# Shaping a minibinder against a DUF2007 domain

How do you cover a greasy patch while satisfying the polar groups around it? That is the problem posed by this site on a DUF2007 domain-containing protein from Bacteroidota, where helices display phenylalanine, methionine and leucine among amides, a histidine and charged side chains. Nothing here is measured: every structure and outcome is a computed prediction.

The target: MKLIEVYNGNLFECQMLQHLLENEGIESFLKDEIIGTRSAVWSPGAGVRLMISDEVVEQARKIVEEFESNR

The starting binder: SPLSARERELLTRLFLAVNAGASKKEIGGIIDEIIEEVRGHYSEEVVRQVGAVLKDILDKAGKLTSFELVRRMRAIENILEAN

Predicted complex (target, then binder):
């Protein structure tokens, strides 16, 4: 099993998507993008990554697509 | 403009509370915090627009599907980002 990214957005968006995936029995994981080792600067432009198993990618992408259509 | 960290925090709290079946008292308290935050940073027209969506969420709490809730949360996000 590999983890792949299916969405990148703010924490609020990712947590909503995570709930929608959970409703369909799809486990997901949130990952922040980490910016280098220079000083304590945290770049907000990196966003939050929503990761899923590659075994369920087609089902997950359908849910993400519907979520994005509600933008 | 992108949502502030405080706006994201408050909207996430509302989303999770509604999905968890929180009481209308708890949901109303979160909504009051959101309205206070929006009033501090946006025009009264934005406050009215966001407030209308928040009232709809409160009135329908416990009766919305998850996507129906997402649509309402995205509507709030869109209003704030446009202003």
């Amino acid at each position: 099993m590999k983890l792949i990214e299916v969405y990148n957005g703010n924490l609020f968006e990712c947590q909503m998507l995570q709930h929608l995936l959970e409703n369909e029995g799809i486990e997901s994981f949130l990952k922040d993008e980490i910016i280098g080792t220079r000083s304590a600067v945290w770049s907000p432009g990196a966003g939050v990554r929503l990761m899923i198993s590659d075994e369920v990618v087609e089902q997950a992408r359908k849910i993400v697509e519907e979520f994005e259509s509600n933008r | 403009s992108p949502l502030s960290a405080r706006e994201r925090e408050l909207l996430t709290r509302l989303f999770l509370a509604v999905n968890a079946g929180a009481s209308k008292k708890e949901i109303g308290g979160i909504i009051d915090e959101i309205i206070e935050e929006v009033r501090g940073h946006y025009s009264e027209e934005v406050v009215r627009q966001v407030g209308a969506v928040l009232k709809d969420i409160l009135d329908k709490a416990g009766k919305l599907t998850s996507f129906e809730l997402v649509r309402r949360m995205r509507a709030i996000e869109n209003i704030l980002e446009a202003n």

Our 83-residue minibinder meets the target with helices 1 and 4. Mutations always refer to the binder. Each candidate is built on the best design so far and compared with it, and only improvements carry forward.

## S66N/M73W

We begin in helix 4, where S66 hydrogen-bonds to target H19 and N23, and M73 rests against target F12 and M16. One would expect S66N/M73W to bind far more weakly than the starting design. No reliable bound arrangement emerges. Tryptophan may be too bulky here, though the asparagine could also contribute.

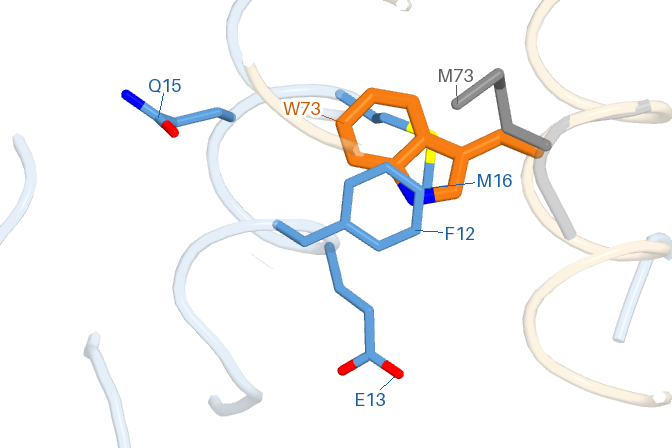
M73W laid onto the earlier pose, with the old side chain gray, the new one orange, and target F12, E13, Q15 and M16 blue. These views use one predicted model apiece and draw its polar contacts as dashes; the text goes by what most predictions agree on, which may be fewer bonds.

## E77F/E81R

Binder E77 hydrogen-bonds to target N10 and touches F12 and E13; both it and binder E81 lie near E13's negative charge. Under E77F/E81R, predicted affinity falls sharply. F77 touches target N10 and F12 without the hydrogen bond, R81 finds no lasting partner, and contacts elsewhere disappear. Polar pairing may matter more than relieving repulsion.

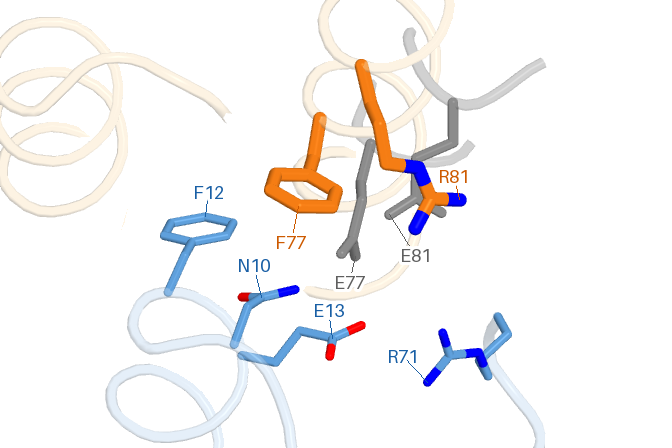
E77F/E81R beside target N10, F12, E13 and R71.

## V70F/R74V

Binder V70 nestles among target M16, L20 and F67, while R74 meets target F67 and the similarly charged R71. V70F/R74V is predicted to render the binder far less potent at binding. Its placement becomes uncertain; plausibly, phenylalanine crowds a small space while valine leaves a larger one empty.

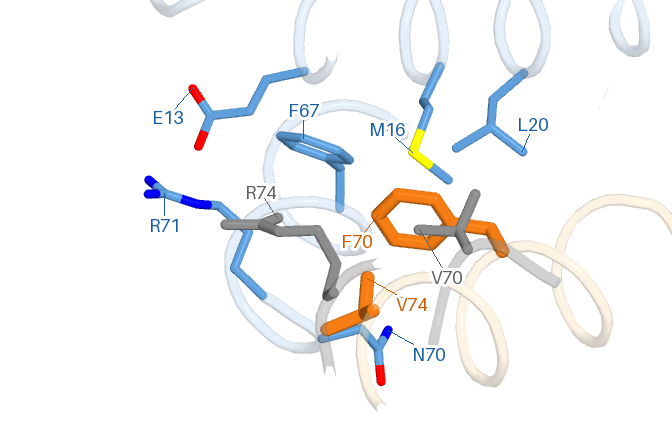
V70F/R74V with target M16, L20, F67 and R71.

## F15M/S66D

In helix 1, F15 lies against target M16 and H19, and binder S66 bonds to that same histidine and to target N23. One would expect F15M/S66D to bind much more weakly. There is no trustworthy complex to inspect, but losing a flat ring and burying a carboxylate could each be costly.

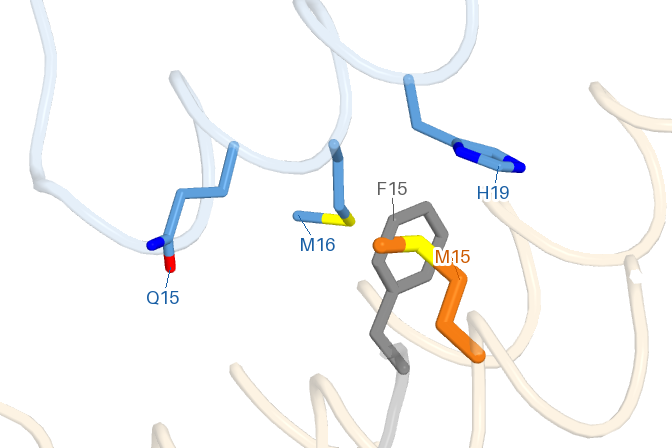
F15M beside target Q15, M16 and H19.

## R8Q/N78W

R8, in helix 1, leans on target N10 and F12; N78, in helix 4, grazes target R71. Under R8Q/N78W, computed affinity moves upward, and both mutations carry forward.

Q8 keeps the old contacts and adds a hydrogen bond to the backbone of target L11, while W78 only brushes target N70. Binder R71 trades target N70 for target R71, whose charge is no longer close to binder R74. The backbone bond is an attractive explanation, but we cannot credit either mutation alone.

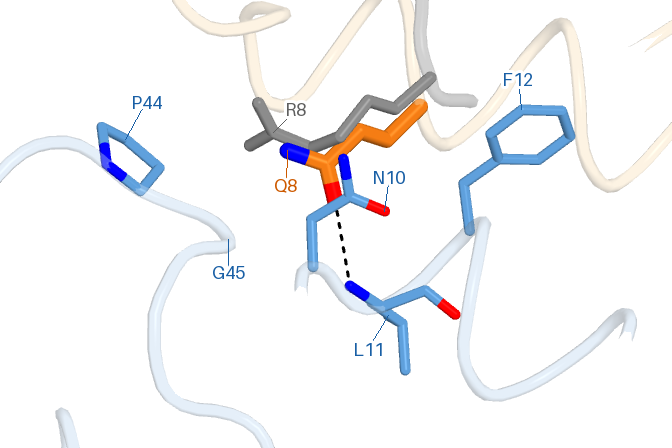
R8Q with target N10, L11 and F12.

## N19E/R74F

N19, in helix 1, hydrogen-bonds to target H19. Binder R74 now touches target M16 and F67, bonding to the latter's backbone. N19E/R74F is predicted to make the binder more potent at binding, so we keep both mutations.

E19 preserves the histidine bond, and F74 spreads across target E13, M16, F67, N70 and R71, although binder S66 loses its bond to target N23. A neutral ring probably suits this partly hydrophobic surface better than arginine does, but the gain belongs to the pair.

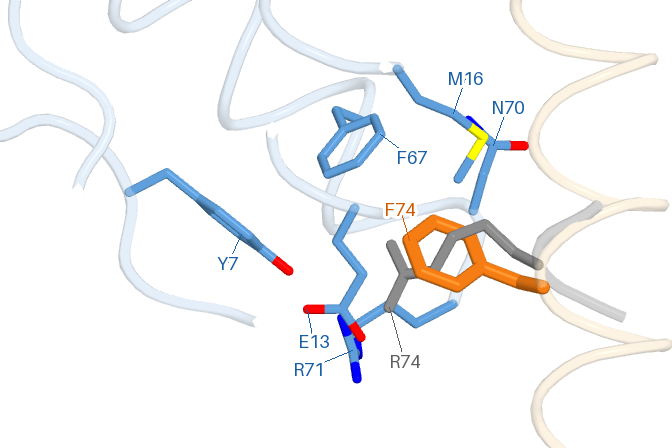
R74F among target E13, M16, F67, N70 and R71.

## E19I/S66F

Binder E19 bonds to target H19, whereas S66 now merely skims target L20 and N23. One would expect E19I/S66F to bind more weakly than the best design so far. Both new residues touch target H19, and F66 also reaches L20, but the histidine loses its hydrogen bond and its contact with binder L16. The added ring may disturb the packing there.

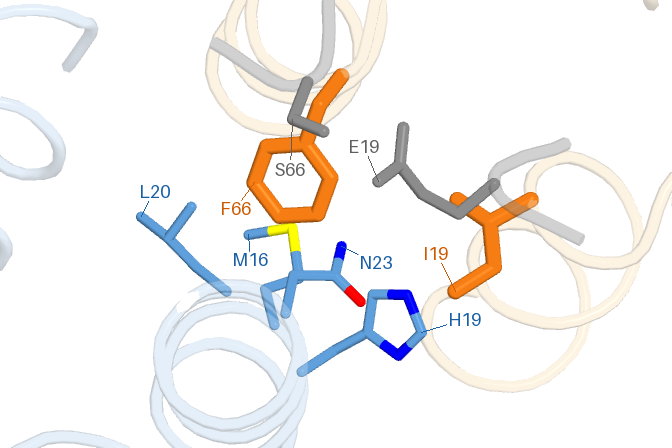
E19I/S66F near target M16, H19, L20 and N23.

## E19M/E77Q

These two binder glutamates hydrogen-bond to target H19 and N10, respectively. Under E19M/E77Q, predicted affinity hardly moves, so neither mutation is kept. M19 touches the histidine without bonding, while Q77 bonds to both target N10 and E13. Either the bond at position 19 is dispensable, or the two effects offset each other.

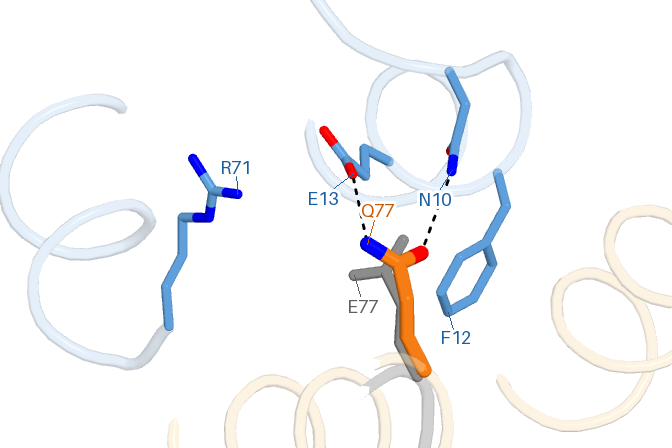
E77Q beside target N10, F12, E13 and R71.

## T12S/G29S

T12, in helix 1, touches and hydrogen-bonds to target Q15; G29, in helix 2, has no stable target partner. T12S/G29S is predicted to leave binding about equally potent. Serine retains the bond but loses the packing, suggesting that threonine's methyl group adds little. S29 stays out of contact.

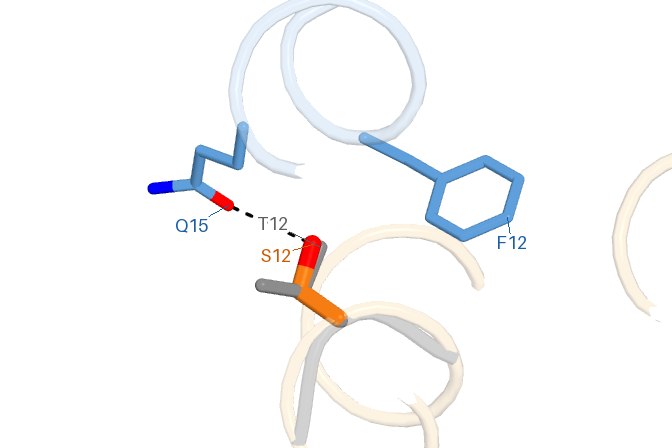
T12S with target F12 and Q15.

## S66A/E77Q

Binder S66 lightly brushes target L20 and N23, and E77 bonds to target N10. One would expect S66A/E77Q to bind about as tightly as the best design so far. A66 still grazes target L20, and Q77 again bonds to N10 and E13. The serine hydroxyl appears unnecessary in this background.

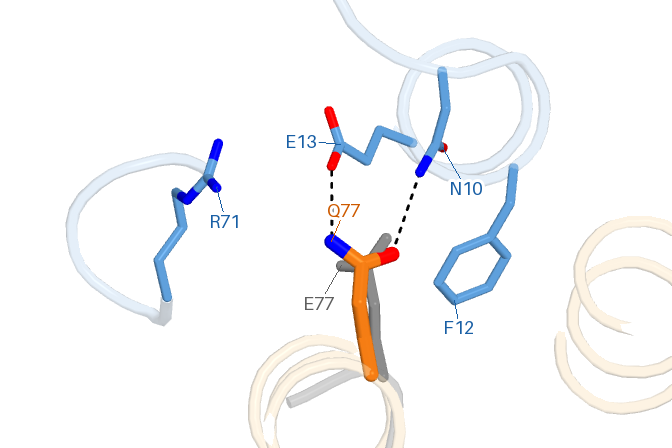
E77Q near target N10, F12 and E13.

## G29S/E77Q

This candidate changes G29, outside the interface, and E77, which meets target N10, F12 and E13. Under G29S/E77Q, computed affinity stays roughly level. S29 engages nothing on the target, so the extra bond from Q77 to target E13 seems to buy little, perhaps because water competes for it.

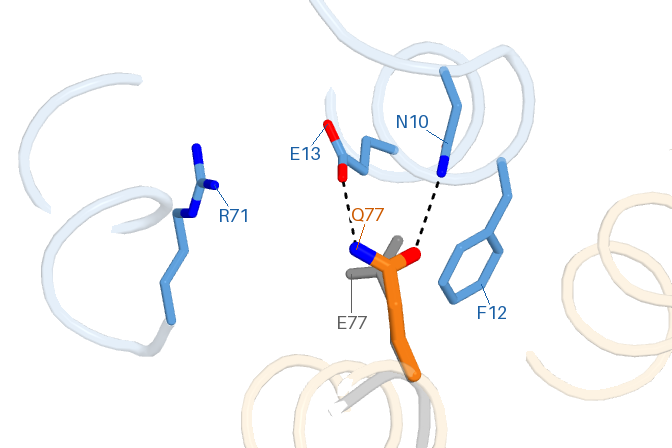
E77Q with target N10, F12, E13 and R71.

## L16N/E77D

L16, in helix 1, rests on target H19, while binder E77 reaches target N10. L16N/E77D is predicted to render binding far less potent. The binder shifts, neither new residue holds a target contact, and binder R71 and F74 both let go of target N70. Aspartate may be too short, and asparagine too polar to replace leucine.

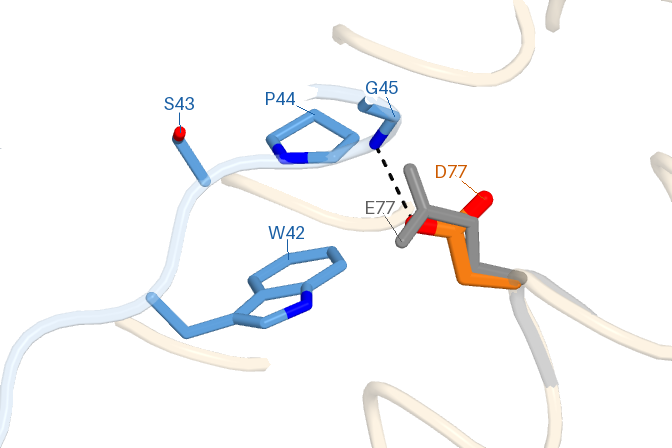
E77D, with the old binder laid onto the new pose, near target W42, S43, P44 and G45.

## E9D/E77Q

E9, in helix 1, has no persistent target contact; binder E77 sits against target N10, F12 and E13. One would expect E9D/E77Q to bind about as tightly as the best design so far. D9 remains unengaged, and Q77 bonds to target N10 and E13. Glutamine probably substitutes well because it preserves glutamate's reach and polarity.

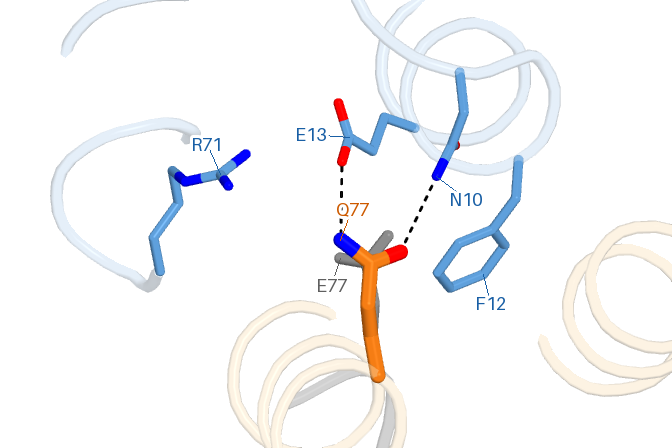
E77Q alongside target N10, F12 and E13.

## F67H/V70W

The binder's F67 contacts target L20, E66 and F67, and its V70 touches that same target phenylalanine. Under F67H/V70W, predicted affinity drops steeply. No dependable pose is found. As with the candidate containing V70F, a large ring may not fit at position 70, though histidine could also weaken the hydrophobic contact.

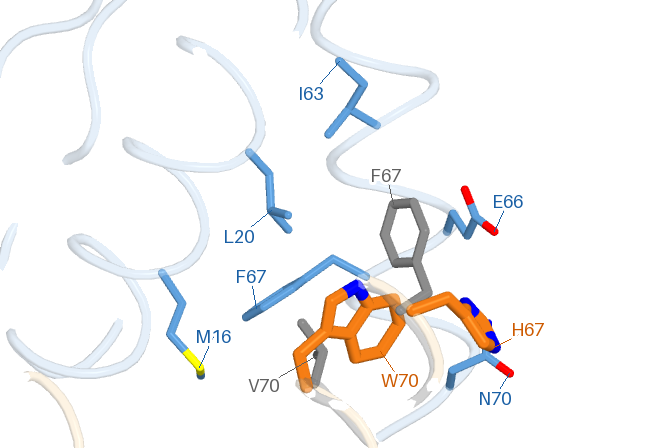
F67H/V70W with target M16, L20, I63, E66 and F67.

## R48K/A52K

R48 and A52 lie in helix 3, without lasting target contacts. R48K/A52K is predicted to leave binding potency about the same. Neither lysine engages the target, which likely explains the indifference.

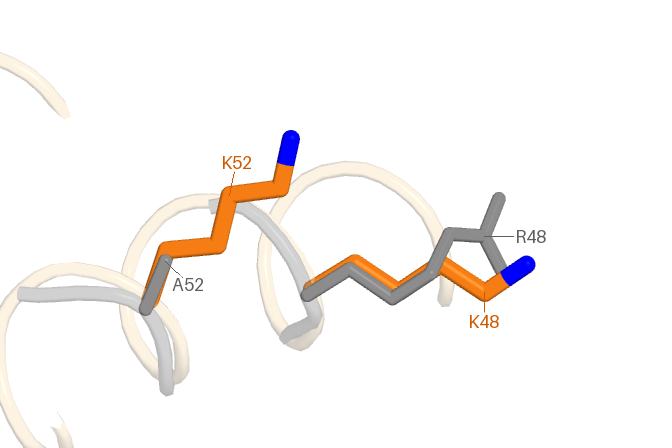
R48K/A52K, with no target residue near enough to draw.

## G40A/E45D

G40 in helix 2 and E45 in helix 3 sit outside the interface. One would expect G40A/E45D to bind about as tightly as the best design so far. The replacements gain no target contacts and presumably leave the binding face intact.

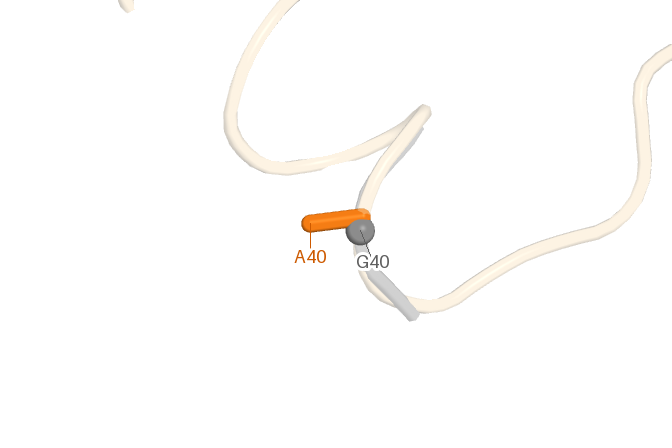
G40A, with no target residue within drawing range.

## M73R/E77D

Binder M73 covers target F12 and M16, one helical turn from E77 and its bond to target N10. Under M73R/E77D, modelled affinity moves far downward. The binder cannot be placed with confidence. A charge against hydrophobic residues and a shortened polar side chain are both plausible causes.

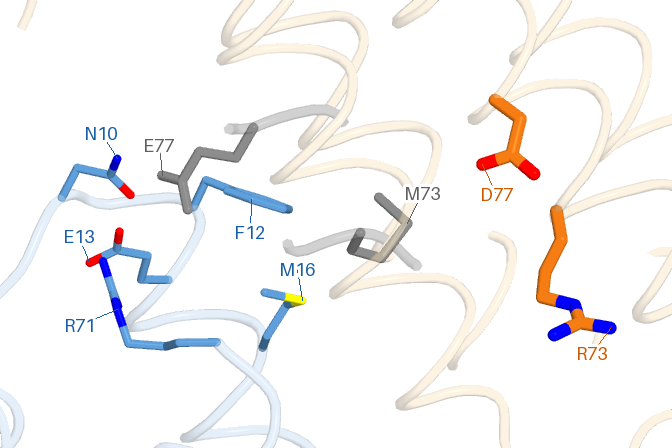
M73R/E77D laid onto the earlier pose, with target N10, F12, E13 and M16.

## F15V/M73L

Binder F15 and M73 share target M16, and also touch target H19 and F12, respectively. F15V/M73L is predicted to render the binder far less potent at binding. No convincing complex forms. Both replacements are hydrophobic, so shape and reach probably matter too.

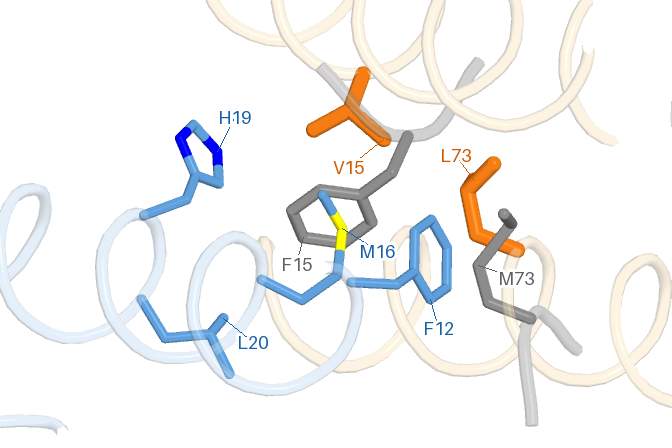
F15V/M73L beside target F12, M16, H19 and L20.

## What this target wants

The best design overall carries R8Q/N19E/R74F/N78W. It has a confidently modelled interface and is predicted to bind far better than the start.

Its sequence: SPLSAREQELLTRLFLAVEAGASKKEIGGIIDEIIEEVRGHYSEEVVRQVGAVLKDILDKAGKLTSFELVRRMFAIEWILEAN

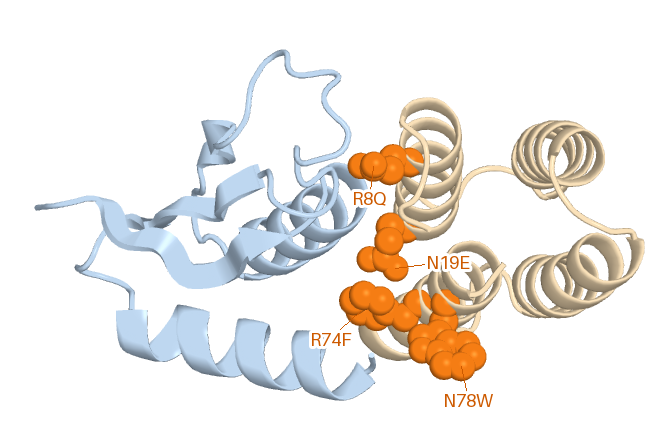
The final complex, with the target pale blue, the binder pale orange, and side chains that differ from the start as orange spheres.

The predictions favor a closely fitted hydrophobic center: aromatic rings at binder positions 15, 67 and 74, a small valine at 70, a flexible methionine at 73, and leucines at 11 and 16. Together these cover target F12, M16, H19, L20 and F67.

Around that center, they favor glutamine at binder position 8 to meet the target backbone, a hydroxyl at 12 for target Q15, and glutamate or glutamine at 77 to reach target N10. Glutamate at 19 pairs with target H19, though methionine appears tolerated. The contacts give binder W78 no clear role, and the changes tried in helices 2 and 3 make little predicted difference.

Because mutations come in pairs, the warnings about single positions remain inferences. The predictions argue against bulky rings at binder positions 66, 70 and 73, added charge or polarity in the hydrophobic center, loss of the ring at 15, and a short or nonpolar side chain at 77.